The target is FMN reductase (NADPH) from Propioniciclava.

Target sequence: MARILSVLSAPGPGSRTDAVGVRAARRLAGLGHDVTDLAIRDLPADALLWRDVGHPAVAAALDRVEHADALIVTSAVYQSSFTAPVKAFLDLFPMNGLRDKFVLPFMVGGSAGHVLALDYALRPVLQSLAPTHVAAGRYILAAGVLLDAEGRVGFEESAAADIDRATADFAAQLGGPDRELRWAS

Starting minibinder sequence: MKEFIIRDSADINRLARLLHEREPSSRALFQALVDDGDATLEDVIAALREVAARHGITVRVEQ

Here is the predicted structure of the unmutated complex.
């Protein structure tokens, strides 16, 4: 069992972007992992933007990151890149702030031409924080995320399969040989 | 002749990394596609296939 922090980056509730992260988080919880959400929009905007790491809400969020074994990081595509809230949150991390952690990235966008934004924009920033591993993740077309007027979420078959496959591969990485070394308690 | 199979977006990104190692200048070509709001998946795959062919790699797309 791993402690997993799902980082949600949408500016408001009921987003197609967050739905991707929520699906992945629920599947990991179904495998017996301890999964909790952190919505960046719930952090004080001034503290986030100006890197006020002493602010109690920011300190609490960073403490959750420190104690997590793994993160899910889900971002929309804005300006051919990941979003400003994601960058502002990651900028709060100390040097090597993802040390000993596994990261599952997702990007959600309206254009298939942005498929490489995950590797060109988001992955380098995640890697700079010295994680044990950044999984392949997936770029998901927003059109494949079906959000009705009541806020209910569905997925086209291909989007669901991509999320589930990326999540299953990530779960297997969390259960590698190093996890079995804890048996001798 | 090597063959690279694309099944999903993870494979697309992995191929781009592989081609960057072979031909660092390919990064600028692929970045331009990311910056282009009108580029299609077919445009991205065609660009990858063109660079891959220069390095003896055949790209096949699976459903």

Every structure and binding effect described here is computed, and none has been measured.

## Candidate 1

The swaps are N13Q+F30N+A39S. The binder's N13 hydrogen-bonds to the backbone of target V115 and D119 and rests against L116 and D119. Its F30 lies against target L116 and Y120, and its A39 shares a backbone hydrogen bond with target G113. Is this variant predicted to hold the target more tightly?

Seemingly not; its grip loosens greatly, and no reliable bound arrangement emerges. Trading an aromatic ring for a small amide plausibly costs hydrophobic contact, though any of the swaps could be responsible. The starting design remains the baseline.

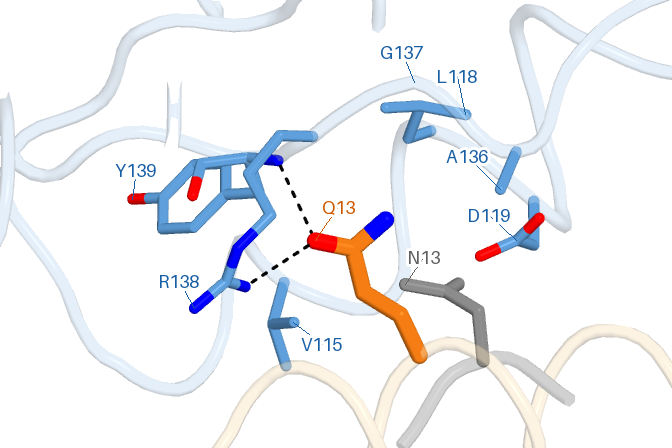
N13Q beside target V115, D119 and Y139, with the old side chain gray, the new one orange and target residues blue. Each close-up shows one of several predicted models, with close polar atoms joined by dashes; the discussion ignores those that don't recur across predictions.

## Candidate 2

A16N changes a first-helix alanine that touches target L116. What is the predicted effect on binding?

Negative. N16 keeps the L116 contact and also touches and hydrogen-bonds to target Y120. However, binder N13 and R27 lose their hydrogen bonds to the backbone of target D119 and Y120, respectively. In this setting, the new bond may not repay the disturbance around it. The swap is dropped.

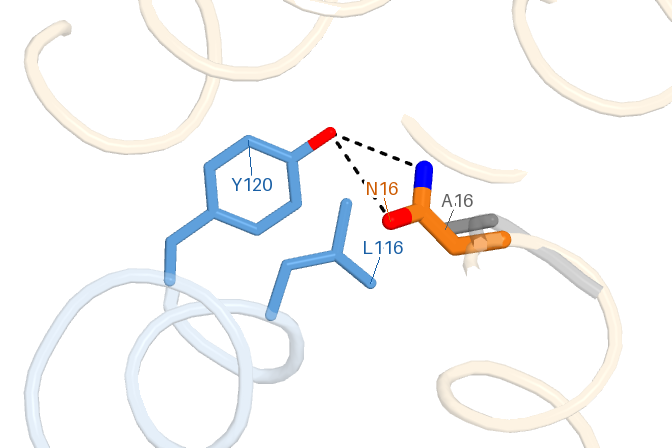
A16N with target L116 and Y120.

## Candidate 3

In S9N+V34A+V44Q, the binder's S9 touches target Y139 and hydrogen-bonds to its backbone. Binder V34 contacts target S80 and L116, with backbone hydrogen bonds to S80 and H114, while binder V44 sits against target G113 and V115. Is the combination expected to enhance or reduce affinity?

It is expected to reduce it sharply, and the binder cannot be placed with confidence. Shrinking one valine and making the other polar probably weakens the nonpolar face, but the swaps cannot be judged separately. The baseline stands.

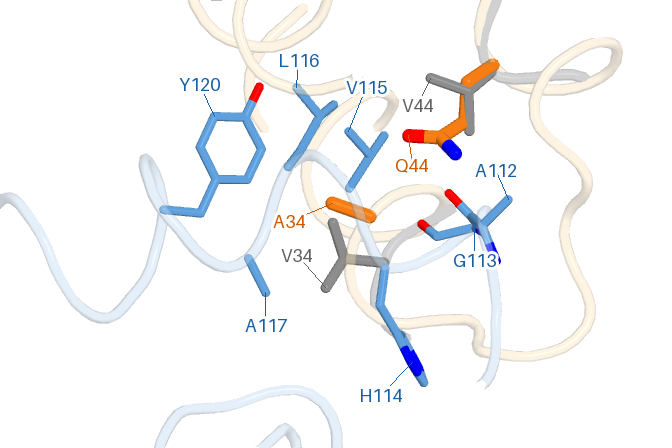
V34A and V44Q, laid onto the earlier design's pose, near target G113, V115 and L116.

## Candidate 4

R14A trims a first-helix arginine that has no steady contact with the target. Does it impair predicted binding?

No; binding is left about the same. A14 makes no lasting contact either. Binder N13 loses its hydrogen bond to the backbone of target D119, which suggests that this bond matters little. With nothing gained, R14 stays.

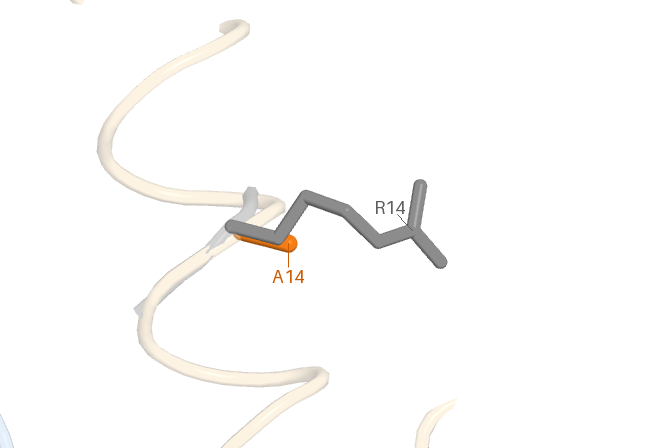
R14A, with no target residue close enough to draw.

## Candidate 5

A10E puts an acid in place of a first-helix alanine that rests on target R138. Does the modelled variant hold on more tightly?

Seemingly not; its grip loosens. E10 forms a salt bridge with R138 and touches target A136, but it also approaches the like charge of target D169. Elsewhere, binder L41 gains contact with target A112, and N13 loses its bond to the D119 backbone. Repulsion or the extra bulk may outweigh the salt bridge, and A10 is kept.

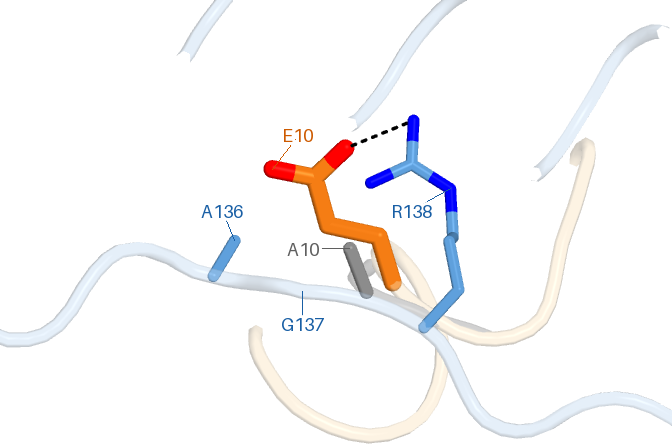
A10E next to target A136, G137 and R138.

## Candidate 6

Next comes N13Y+A16N+D35N. The binder's N13 bonds to the backbone of target V115 and D119 and touches L116 and D119. Its A16 touches target L116, and its D35 only grazes target S80. How is binding predicted to change?

Positively. Y13 keeps the V115 backbone bond and spreads across target V115, L116, L118 and D119. N16 lies against L116 and Y120 and hydrogen-bonds to D119 and Y120, while N35 still just brushes S80. Binder L41 gains target A112, though binder R27 and V34 lose their bonds to target Y120 and H114, and V44 leaves target G113.

Since A16N alone was unfavorable, the gain seems to need at least one of its companions. Tyrosine is the likelier, as its ring can cover a nonpolar patch, but it is not tested alone. All three swaps enter the baseline.

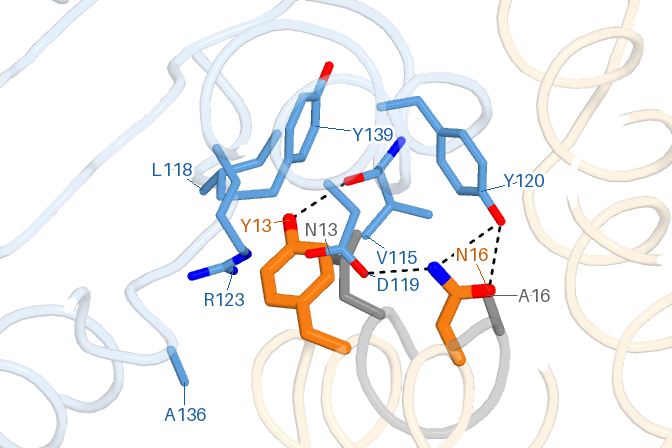
N13Y and A16N with target V115, L118, D119 and Y120.

## Candidate 7

N16S+A28R changes the binder's N16, which touches target L116 and Y120 and bonds to D119 and Y120, along with A28, which has no steady target contact. Is the pair expected to be affinity-enhancing or affinity-reducing?

It is expected to be reducing. S16 retains only the hydrogen bond to D119, and R28 finds no partner on the target. Serine is probably too short to span D119 and Y120, although R28 could share the blame. Neither swap is kept.

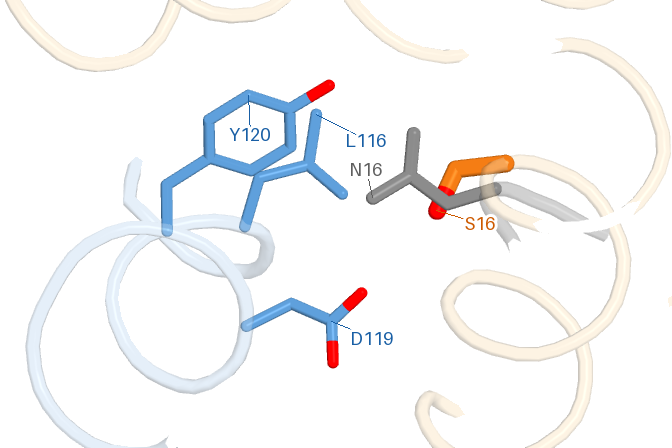
N16S with target L116, D119 and Y120.

## Candidate 8

In D8Y+F30I, the binder's loop residue D8 forms salt bridges with target R138 and R165, close to the acidic D162. Its F30 lies against target L116 and Y120. Is binding predicted to be impaired?

Yes, severely, with no trustworthy placement of the binder. Tyrosine cannot supply a negative charge to the arginines, and isoleucine lacks the flat ring that met Y120. Either loss could explain the result, and the baseline is unchanged.

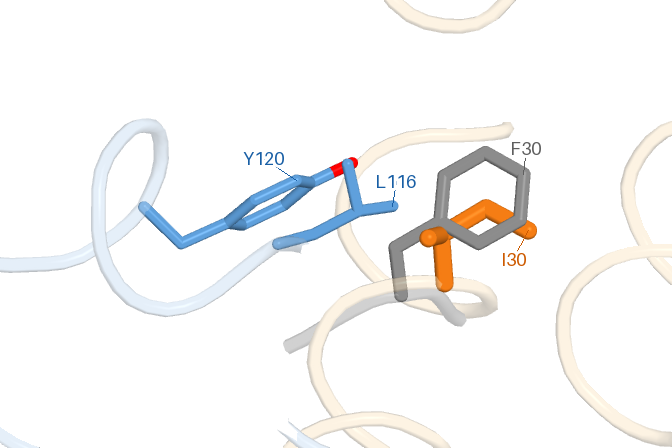
F30I beside target L116 and Y120.

## Candidate 9

Y13E+L33I alters the binder's Y13, which covers target V115, L116, L118 and D119 and bonds to the V115 backbone, plus L33, which makes no steady target contact. Is a tighter hold predicted?

Seemingly not; the grip is far looser and the bound position uncertain. Glutamate would bring a negative charge onto a mostly nonpolar patch beside D119, a likely mismatch. L33I might also disturb the binder's own fold. Both are discarded.

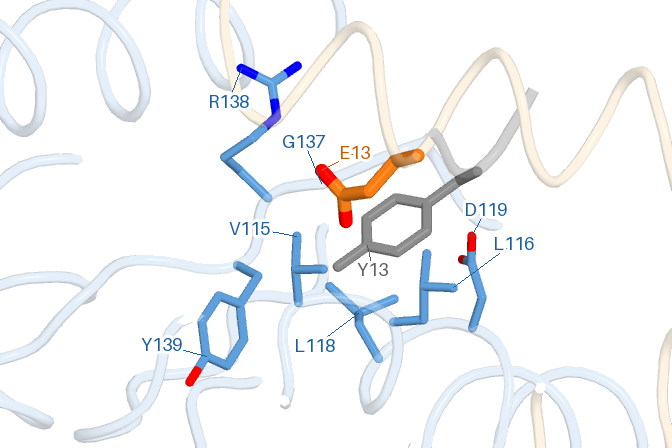
Y13E among target V115, L116, L118 and D119.

## Candidate 10

The swaps are A10L+S26V+V34Y. Binder A10 rests on target R138, and binder S26 skims target Y120. Binder V34 now nestles against target L116, A117 and Y120, with a backbone hydrogen bond to S80. What verdict describes the predicted effect on binding?

Negative, and strongly so: no dependable complex is modelled. Larger side chains at 10 and 34 may crowd places where the surfaces already meet, but no single cause is isolated. The baseline holds.

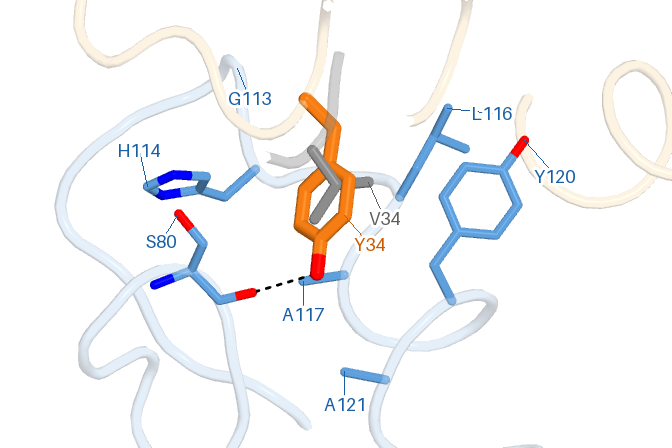
V34Y near target S80, L116, A117 and Y120.

## Candidate 11

K2E+L29Q changes a lysine in the binder's first strand and a leucine in its second helix, neither in steady contact with the target. Should we expect enhanced or reduced affinity?

It is expected to be enhanced. Neither new residue engages the target, and binder I12 even loses contact with target L116, so the contacts do not explain the gain. An effect on the binder's fold or overall charge is possible. Both swaps join the baseline.

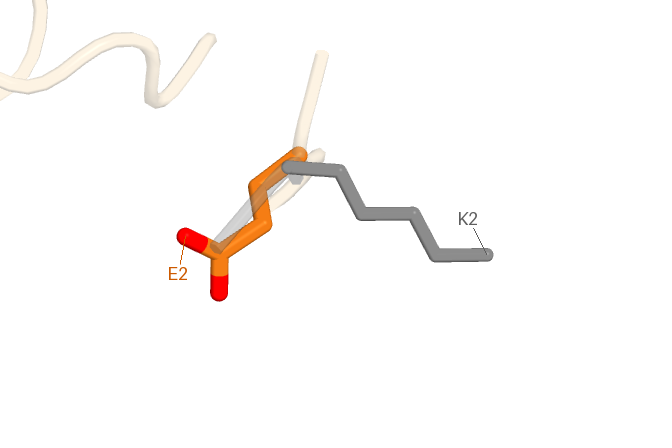
K2E, with no target residue within drawing range.

## Candidate 12

H20V replaces a first-helix histidine that has no steady target contact. Does it impair binding in the model?

No, predicted binding improves. V20 lightly touches target Y120, and binder I12 regains target L116. A compact nonpolar side chain may help the helix settle, though such small contact changes are only a tentative explanation. V20 is carried forward.

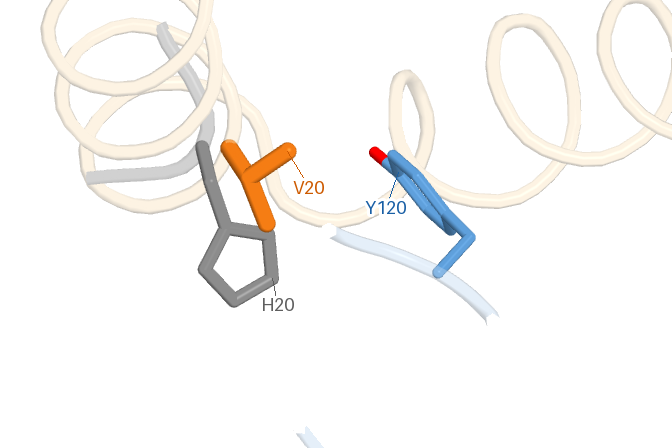
H20V near target Y120.

## Candidate 13

In D8R+N16D+V34A, binder D8 pairs with target R138 and R165, and binder N16 bonds to target D119 and Y120. Binder V34 touches target L116, A117 and Y120 and has a backbone bond to S80. Does this variant have a tighter predicted grip?

Seemingly not; it loosens greatly. R8 faces the positive R138 and R165. D16 keeps the Y120 bond but sits near the negative D119, and A34 loses A117 and S80. Binder Y13 and G37 gain hydrogen bonds to target Y139 and H114, but S9 loses its Y139 bond, and I12 and Y13 leave target L116. Charge repulsion is a likely cause, though each swap's share is unknown. None is kept.

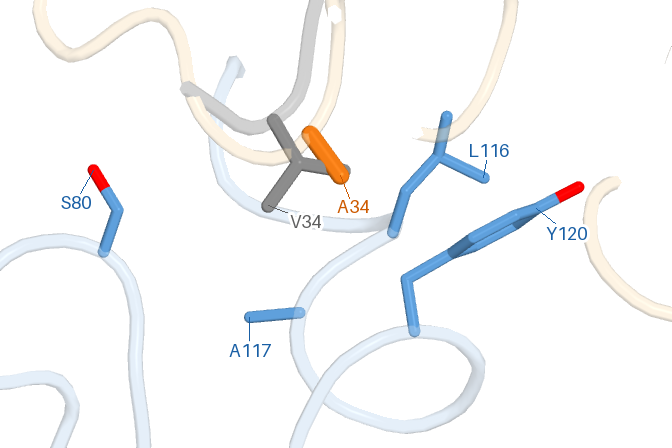
V34A with target S80, L116, A117 and Y120.

## Candidate 14

A10W+A39S changes the binder's A10, which rests on target R138, and its loop residue A39, now only just touching target S111 and G113. What is the computed effect on binding?

Negative, by a wide margin, and the binder's position becomes unreliable. Tryptophan is probably too bulky beside R138. Yet A39S also appeared in candidate 1, so it cannot be cleared. The baseline stays.

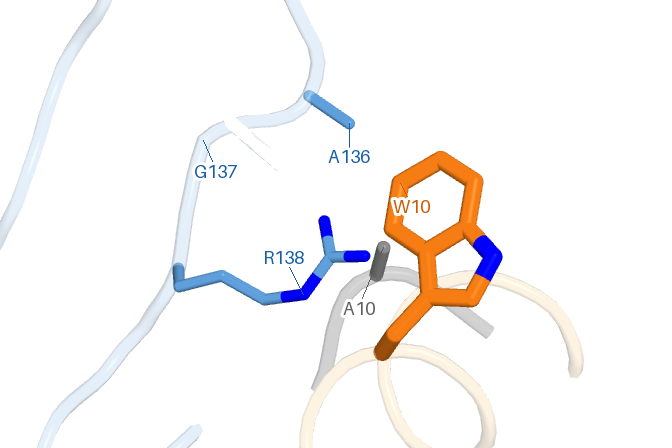
A10W beside target A136, G137 and R138.

## Candidate 15

A10R alone changes that same alanine against target R138. Is it expected to enhance or reduce affinity?

It is expected to reduce it greatly. R10 forms a salt bridge with target D169 but presses against the like-charged R138. Binder D8 loses its R138 salt bridge, S9 loses its bond to the target Y139 backbone while Y13 gains one, and Y13 slips off target L116. Since both charges fare worse here, as do the combinations with leucine or tryptophan, the position probably favors a small residue. A10 remains.

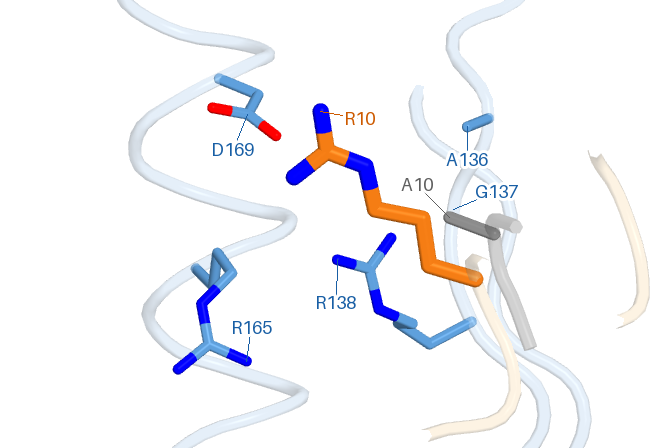
A10R with target R138, R165 and D169.

## What the target favors

The best design is candidate 12, which carries K2E+N13Y+A16N+H20V+L29Q+D35N. It has a confidently modelled interface and is predicted to bind far better than the starting design.

Final sequence: MEEFIIRDSADIYRLNRLLVEREPSSRAQFQALVNDGDATLEDVIAALREVAARHGITVRVEQ

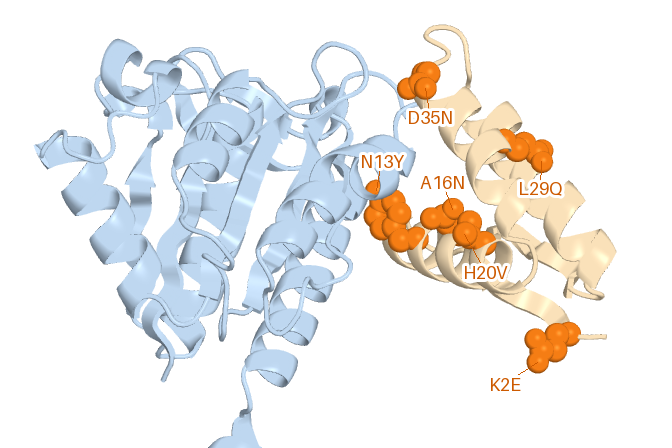
The whole final complex, with the target pale blue, the binder pale orange and side chains that differ from the start as orange spheres.

The predictions favor a largely nonpolar face over the target's V115 to Y120 helix. Binder I12, Y13 and V44 cover V115 and L116, F30 and Q31 meet Y120, V34 fits against L116, A117 and Y120, and L41 reaches A112. An aromatic ring appears to suit 13 and 30, and valine 34 and 44, though this evidence comes from combined swaps. Alongside Y13 and N35, a neutral amide at 16 links target D119 and Y120.

At the edge, the predictions favor an acid at binder position 8 for target R138 and R165, serine at 9 for the Y139 backbone, and alanine at 10. They also favor V20 and the E2 and Q29 pair, for reasons the contacts leave largely open.

The changes to avoid, by these predictions, are bulk or charge at 10 and probably a positive charge at 8, acids at 13 or 16 near target D119, and loss of the nonpolar side chains at 30, 34 and 44.